The target is an SCF subunit of an E3 ubiquitin ligase complex from sordariomyceta.

Target sequence: MSEGSTTNIVLVSNDGASITVDRAVAERSMLIKNMLEDLGDGVLSTPVPIPNVNEAVLRKVIEWAEHHKHDPVPATDDDSDSRKKTTDIEEWDQKFMQVDQEMLFEIILAANYLDIKALLDVGCKTVANMIKGKVSGGDPKNLQHHQ

Starting nanobody, numbered sequentially rather than by an antibody scheme: DVQLVESGGGLVQAGGSLRVSCAASGRTSRIGVMGWFRQAPGKEREFVAAILWIIGETYYADSVKGRFTISRDSAKNTVYLQMNSLKPEDTAVYYCAAIKNLWGSNFEDGSDYDYWGQGTQVTVSS

A model of the two together, with the target as the first chain:
Amino acid sequence: MSEGSTTNIVLVSNDGASITVDRAVAERSMLIKNMLEDLGDGVLSTPVPIPNVNEAVLRKVIEWAEHHKHDPVPATDDDSDSRKKTTDIEEWDQKFMQVDQEMLFEIILAANYLDIKALLDVGCKTVANMIKGKVSGGDPKNLQHHQ
Amino acid sequence: DVQLVESGGGLVQAGGSLRVSCAASGRTSRIGVMGWFRQAPGKEREFVAAILWIIGETYYADSVKGRFTISRDSAKNTVYLQMNSLKPEDTAVYYCAAIKNLWGSNFEDGSDYDYWGQGTQVTVSS
Repeated sequence: MSEGSTTNIVLVSNDGASITVDRAVAERSMLIKNMLEDLGDGVLSTPVPIPNVNEAVLRKVIEWAEHHKHDPVPATDDDSDSRKKTTDIEEWDQKFMQVDQEMLFEIILAANYLDIKALLDVGCKTVANMIKGKVSGGDPKNLQHHQ
Repeated sequence: DVQLVESGGGLVQAGGSLRVSCAASGRTSRIGVMGWFRQAPGKEREFVAAILWIIGETYYADSVKGRFTISRDSAKNTVYLQMNSLKPEDTAVYYCAAIKNLWGSNFEDGSDYDYWGQGTQVTVSS
């Protein structure tokens, strides 16, 4: 095969670390994907600054994106009832989210900033599962067990 | 440490509205949940509403759903409880509370809350 890795993107964290990733990994972020599309063909080696995410958090986000880089892009119309998916976190993602609470919150904030809906969804489900109250809520009329 | 200060309580006629506020100060970057509880005379303190700080998800006791709204102002570290269609049975001291560590916490269980305000009295006249 005469073509090796065709495109790498350099991400720069807010504390100045440079991290090289495949374009496919970087484009799990819709923010980065749109930025790269707006810049066109001539900016393949230009570092992409990530001003709101430090190196430690960015490396965690990249770890997740590496694992999920071939996942299908979510359909646009499933956001209205994300509660249906709250309890179904795949095993790899569960282990990935076994971090201290400060890191978990930083991952969630980074996923929101970078517009990584699947990572944000896993983060939100993880937070909801950490709390053993009535997170799954449901119909107020039909949920009669409130002790 | 986190300190919570409620304000906005008072006397209101049945059917009326009132908004109470809770300002958090100190090490607020580690708050996981902000919640409201209430205690009527002779009754146990009961859960009213909670907000999961990082994601903004809100939860309500069945008795207040559709009438009360919890909200937050992240810049001011303040949580609000908008109480509409008030009933005499809503009369209570309303407490703001916070959970720092989410692991294993139950936001409806007051014993899981790490920080508590002093309370503000809400009285609904019939």

All structures and effects on binding are computed estimates, and none has been tested by experiment.

## Trial 1: Positions 105, 106 and 108

The binder's CDR3 uses S105 for a backbone hydrogen bond to target K132, while its N106 and E108 rest against target G133 and K134. What follows from S to R at position 105, N to R at position 106 and E to V at position 108?

The set is predicted to impair binding, so the starting design remains the template for further substitutions. No reliable pose emerges. Added positive charge near the target's lysines may be unwelcome.

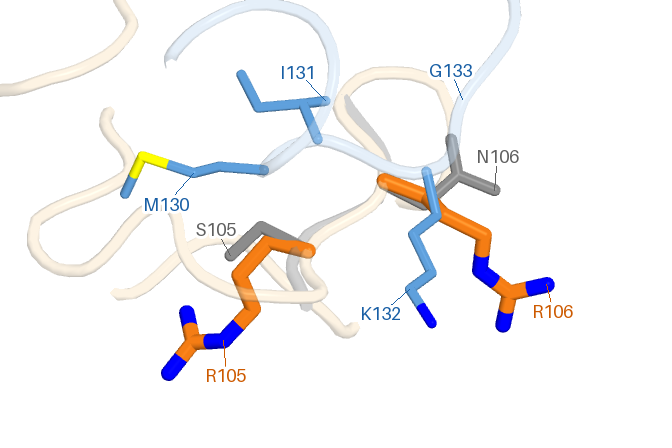
S to R at position 105 and N to R at position 106, laid onto the earlier pose near target M130 to G133, with old side chains gray, new ones orange and target residues blue. The close-ups each come from a single predicted structure, whose polar contacts are dashed; some don't hold up in repeat predictions, and the text doesn't count them.

## Trial 2: Position 101

Binder N101 in CDR3 only grazes target Q101. What does N to F at position 101 do?

Predicted binding is essentially unchanged, and the template stays. The pose shifts and the ring lies against target Q101, but covering this polar side chain apparently adds little.

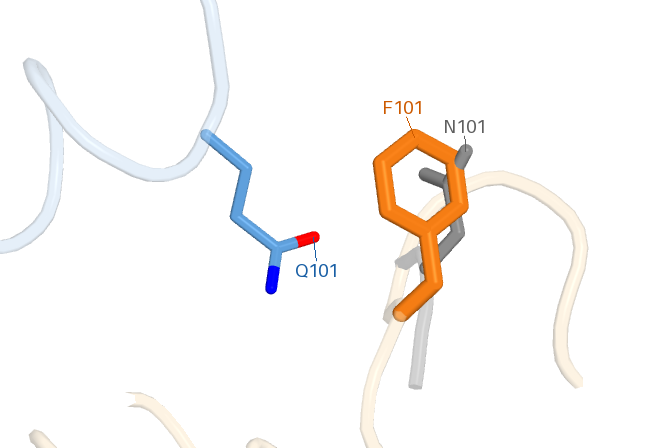
N to F at position 101, beside target Q101.

## Trial 3: Position 102

Binder L102 in CDR3 nestles among target Q101, F105, M130 and I131, and its backbone hydrogen-bonds to that glutamine. How does L to Y at position 102 fare?

The calculation strongly disfavors it, and the template is kept. The variant cannot be placed with confidence. Tyrosine's rigid ring and hydroxyl probably fit poorly in this largely hydrophobic pocket.

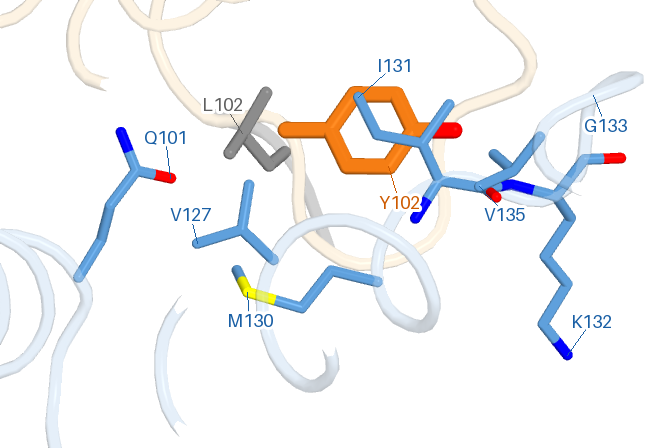
L to Y at position 102, laid onto the earlier pose near target Q101, M130 and I131.

## Trial 4: Positions 32, 52 and 55

Binder G32 in CDR1 skims target F105. In CDR2, binder L52 meets target V127 and I131, and binder I55 meets target I108 and C124. What comes of G to T at position 32, L to A at position 52 and I to N at position 55?

Together they are predicted to impair binding greatly, and none is kept. The pose is uncertain. Smaller or more polar CDR2 side chains plausibly give up hydrophobic contact, though the threonine could also contribute.

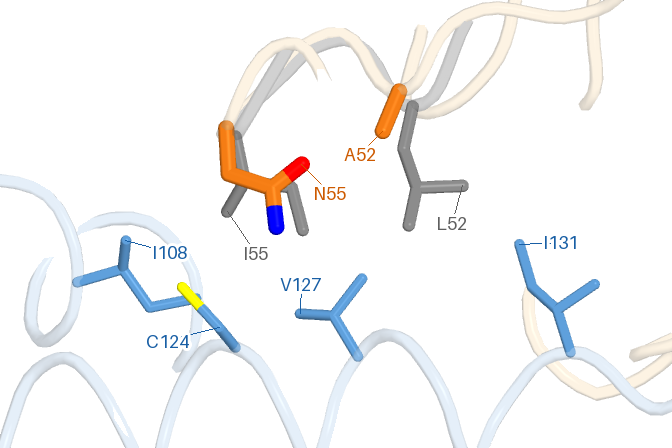
L to A at position 52 and I to N at position 55, laid onto the earlier pose near target I108, C124, V127 and I131.

## Trial 5: Position 107

Binder F107 in CDR3 leans on target I131 and V135. What is the effect of F to V at position 107?

This substitution is predicted to improve binding and enters the template. In a shifted pose, valine keeps the contact with target I131 but not V135. The smaller side chain may let the loop settle better, although the contacts alone do not explain the gain.

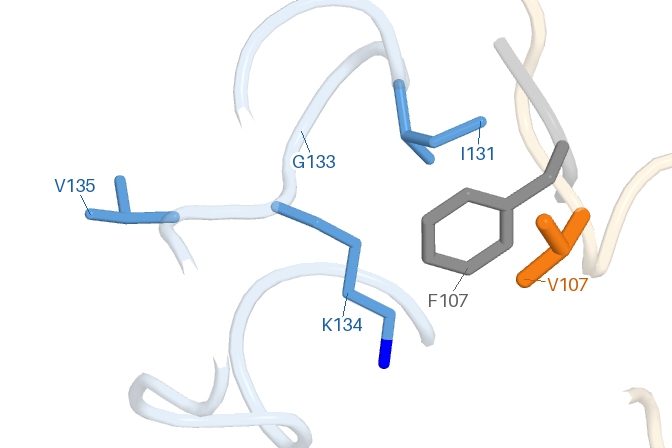
F to V at position 107, near target I131 and V135.

## Trial 6: Position 54

Binder I54 in CDR2 sits against F105, I108, L109 and V127 in the target's helices. What happens with I to R at position 54?

It is heavily disfavored by the calculation, leaving the template as it was. No dependable pose is found. A long, charged side chain is probably a poor match for this nonpolar cluster.

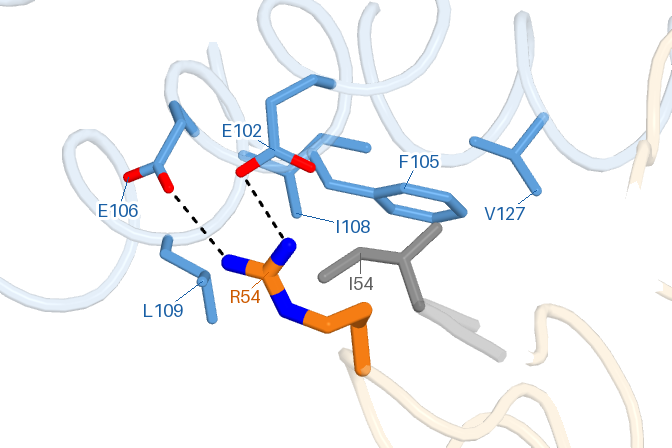
I to R at position 54, near target F105, I108, L109 and V127.

## Trial 7: Positions 59, 103 and 106

Binder Y59 in CDR2 now contacts target K134, binder W103 lies against target M130, and binder N106 brushes target K132. How do Y to P at position 59, W to E at position 103 and N to T at position 106 fare?

The calculation favors the combination, and all three join the template. Proline has no consistent target contact, glutamate still meets M130, and threonine remains marginal.

The pose shifts, so that binder S29 in CDR1 touches and hydrogen-bonds to target E102, and the backbone of binder R30 bonds to target Q101. Binder L52 leaves target V127, and binder V107 leaves target I131. The new CDR1 bonds may explain the gain, but no single substitution can be credited.

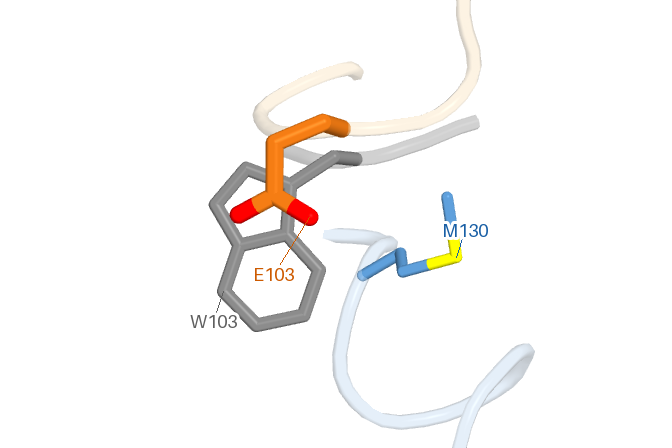
W to E at position 103 beside target M130, with the old binder laid onto the new pose.

## Trial 8: Positions 54, 57 and 106

Binder I54 occupies its hydrophobic cluster, and binder T106 skims target K132. Binder E57 in CDR2 touches target V135 and hydrogen-bonds to target S136. What results from I to R at position 54, E to L at position 57 and T to D at position 106?

The set is predicted to impair binding severely and is dropped. In a different pose, arginine touches target F105 and forms salt bridges with target E102 and E106. Leucine meets target V127, and aspartate contacts target K132 and bonds to the backbone of target G133. These polar gains apparently cannot replace the isoleucine's fit and the glutamate's hydrogen bond.

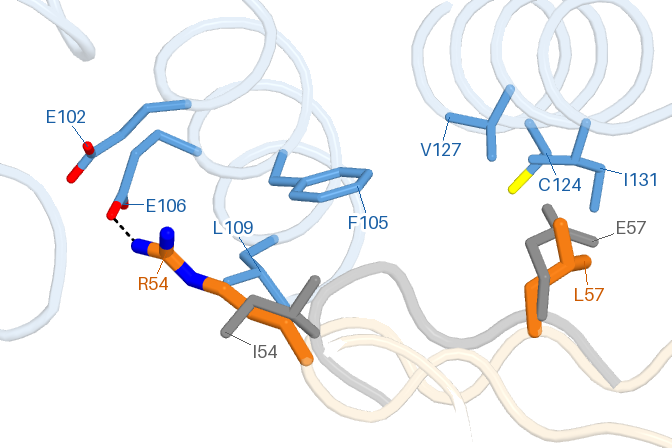
I to R at position 54 and E to L at position 57 near target E102, F105, E106 and V127, with the old binder laid onto the new pose.

## Trial 9: Positions 54, 102 and 106

Binder I54 and L102 both touch target F105, while binder T106 lies at the fringe by target K132. What about I to R at position 54, L to I at position 102 and T to D at position 106?

The calculation strongly disfavors them, and the template stands. Isoleucine keeps the leucine's contacts and adds target V127, while aspartate rests on target K132. Arginine retains target F105 and L109 but loses I108 and V127, and binder S29 parts from target E102. Arginine is the likeliest cause, given its result alone.

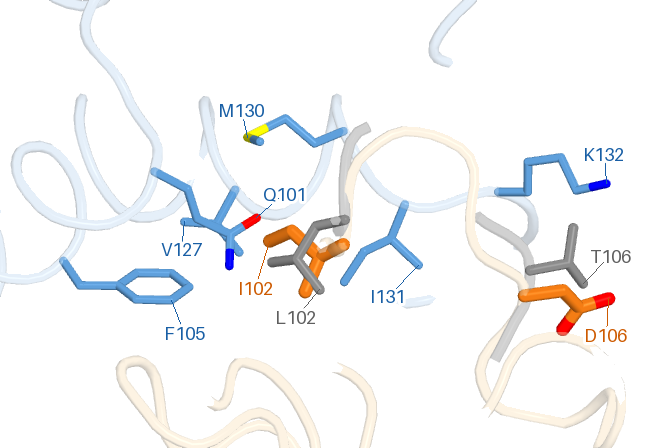
L to I at position 102 and T to D at position 106, near target F105, V127, M130 and K132.

## Trial 10: Positions 53, 56 and 102

Binder W53 and G56 in CDR2 lightly touch target L143 and N142, respectively, and binder L102 fills its pocket by target M130. How does the design respond to W to V at position 53, G to R at position 56 and L to Y at position 102?

The trio is predicted to impair binding sharply and is set aside. No trustworthy pose results. Tyrosine could account for this by itself, so little is learned about the other two.

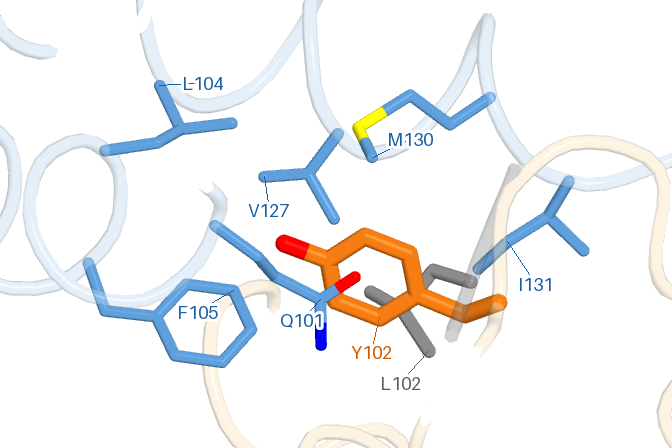
L to Y at position 102, laid onto the earlier pose near target F105, M130 and I131.

## Trial 11: Positions 30, 54 and 102

Binder R30 contacts target Q101 and E102, while binder I54 and L102 share target F105. What follows from R to Y at position 30, I to L at position 54 and L to S at position 102?

This variant is strongly disfavored by the calculation, and the template holds. Its placement is unresolved. Serine would leave the hydrophobic pocket underfilled, and tyrosine removes a positive charge near target E102. Whether leucine alone suits position 54 remains open.

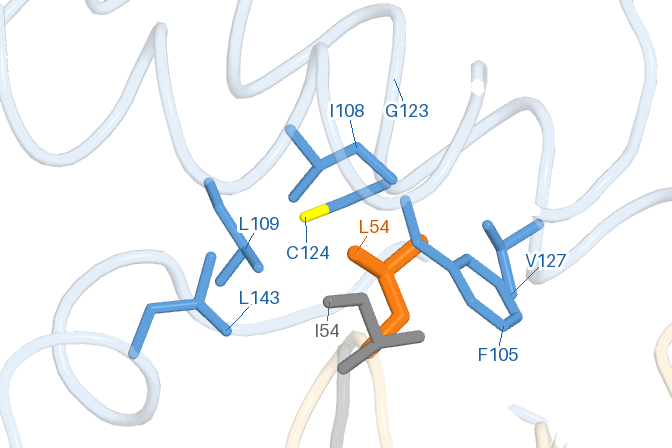
I to L at position 54, laid onto the earlier pose near target F105, I108, L109 and V127.

## Trial 12: Positions 30, 52 and 105

Binder R30 lies by target Q101 and E102, binder L52 now touches target I131 and V135, and binder S105 pairs its backbone with that of target K132. What do R to M at position 30, L to I at position 52 and S to Y at position 105 bring?

They are predicted to impair binding greatly and are not retained. In the shifted pose, methionine only grazes its partners, isoleucine loses target V135, and tyrosine skims target I131 without the backbone bond. Binder S29 also leaves target E102. The cost is probably spread across the loops.

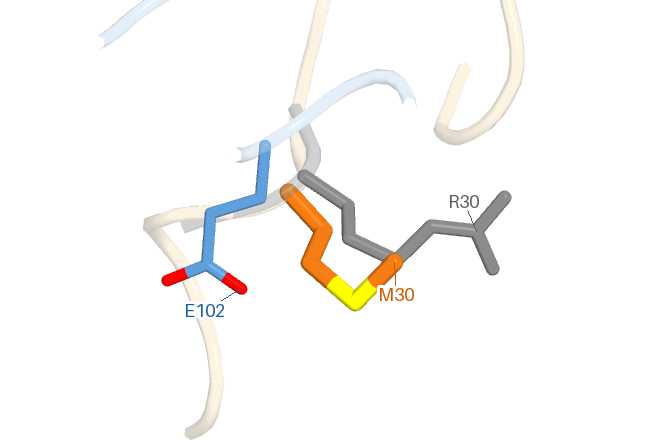
R to M at position 30 beside target E102, with the old binder laid onto the new pose.

## Trial 13: Positions 56, 100 and 104

Binder G56 brushes target N142. In CDR3, the backbones of binder K100 and G104 hydrogen-bond to target Q101 and M130, respectively. What is the result of G to R at position 56, K to N at position 100 and G to R at position 104?

The calculation is roughly neutral, so the template is unchanged. The arginine at position 56 just reaches target N112, and the backbone bonds survive. Bonds made by the main chain can persist with different side chains, which probably explains the tolerance.

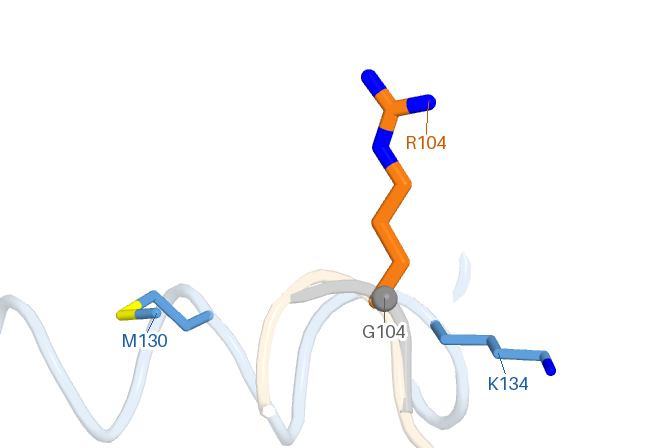
G to R at position 104 near target M130 and K134, with the old binder laid onto the new pose.

## Trial 14: Positions 29, 55 and 57

Binder S29 hydrogen-bonds to target E102, binder I55 now lies against target C124, V127 and A128, and binder E57 engages target V135 and S136. How do S to T at position 29, I to H at position 55 and E to K at position 57 fare?

The calculation heavily disfavors the set, and it is discarded. Threonine and lysine make no lasting target contact, and histidine keeps only C124. Binder V107 regains target I131, but binder R30 loses its bond to target Q101 and binder I54 loses target V127. Both polar anchoring and hydrophobic fit appear to suffer.

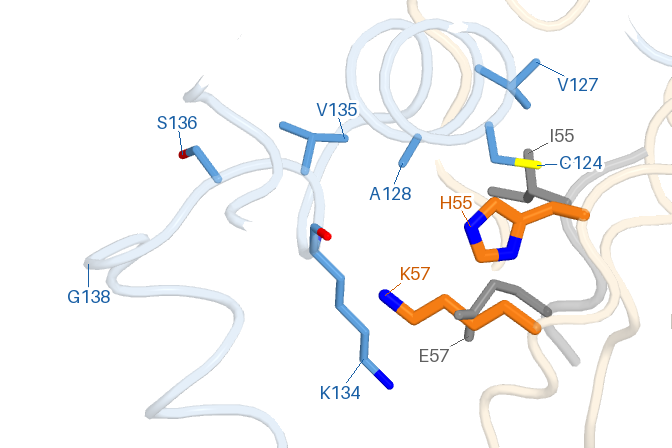
I to H at position 55 and E to K at position 57, near target C124, V127, A128, V135 and S136.

## Trial 15: Position 57

Binder E57 rests on target V135 and hydrogen-bonds to target S136. What does E to L at position 57 do on its own?

It is predicted to impair binding, so the template keeps glutamate. Leucine still touches target V135 but cannot make the hydrogen bond. The pose shifts, restoring binder V107's contact with target I131 while breaking the CDR1 hydrogen bonds to target Q101 and E102. The glutamate may help orient the whole binder.

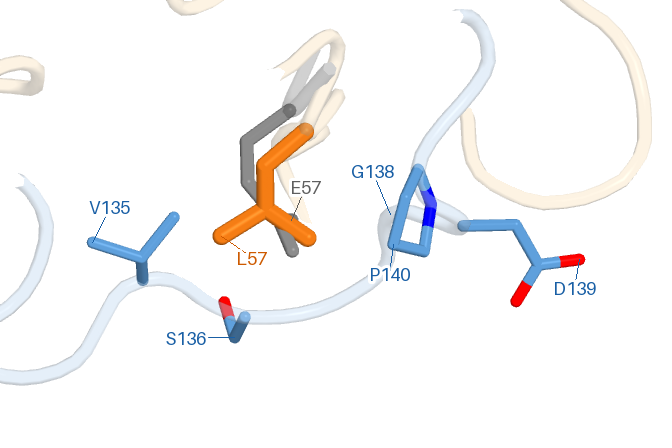
E to L at position 57, near target V135 and S136.

## Trial 16: Position 54

Binder I54 still meets target F105, I108, L109 and V127. How does I to R at position 54 fare alone in the present template?

It is again strongly disfavored by the calculation and is not adopted. The model settles on no convincing pose, consistent with this patch preferring a nonpolar side chain in either template.

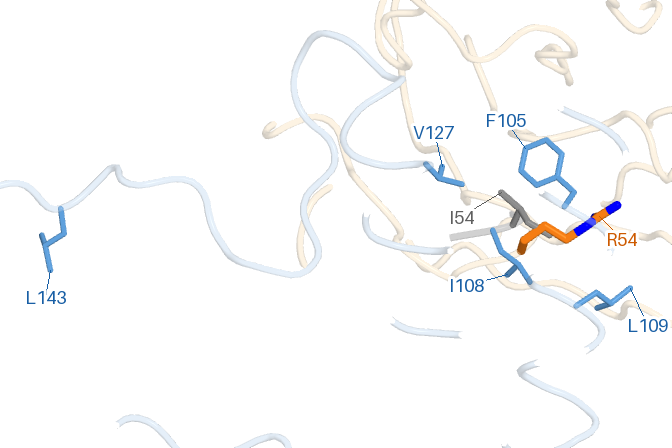
I to R at position 54, near target F105, I108, L109, V127 and L143.

## Trial 17: Position 32

Binder G32 in CDR1 makes only glancing contact with target F105. What happens with G to E at position 32?

This substitution is predicted to impair binding severely, and the template is retained. The pose cannot be assigned reliably. There may be little room for a side chain here, or the loop may need glycine's flexibility. Either would also fit the earlier variant containing threonine.

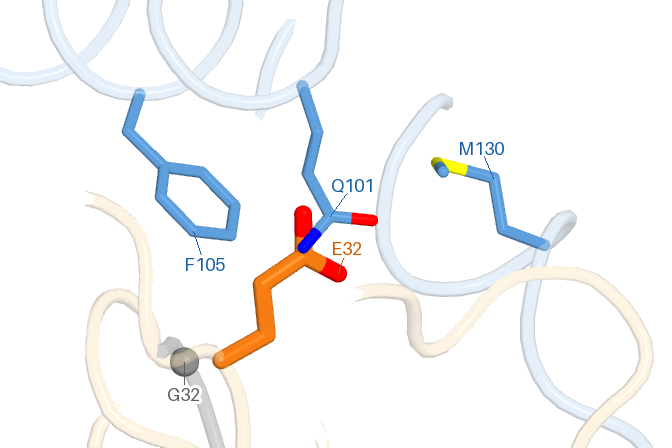
G to E at position 32, laid onto the earlier pose near target Q101, F105 and M130.

## The resulting design

The best design overall is the template from trial 7. It carries F to V at position 107, Y to P at position 59, W to E at position 103 and N to T at position 106. Its predicted binding is far better than that of the starting design, with moderate confidence in the modeled interface.

Final sequence: DVQLVESGGGLVQAGGSLRVSCAASGRTSRIGVMGWFRQAPGKEREFVAAILWIIGETPYADSVKGRFTISRDSAKNTVYLQMNSLKPEDTAVYYCAAIKNLEGSTVEDGSDYDYWGQGTQVTVSS

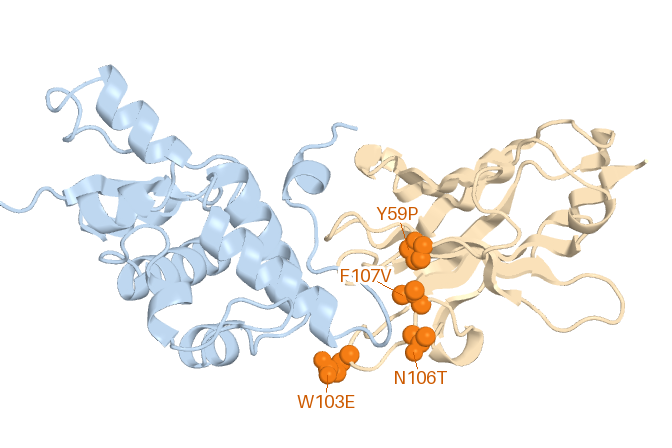
The whole final complex, with the target pale blue, the binder pale orange and side chains that differ from the start as orange spheres.

## What the predictions favor

The predictions favor a hydrophobic center built from aliphatic side chains. Binder I54 covers target F105, I108, L109 and V127, while binder L102 fits among target F105, M130 and I131. Binder L52 and I55 extend this surface, although they are only ever changed alongside other positions.

Around that center, the calculations favor hydrogen bonds from binder E57 to target S136 and, less certainly, from binder S29 and R30 to target E102 and Q101. CDR3 adds backbone bonds from positions 100, 102, 104 and 105 to target Q101, M130 and K132, with some freedom of side chain at 100 and 104. Valine is preferred to phenylalanine at binder position 107.

The binder substitutions most clearly disfavored are arginine at 54, tyrosine at 102, glutamate at 32 and, less severely, leucine at 57. New salt bridges at the rim are not predicted to make up for a disrupted hydrophobic center.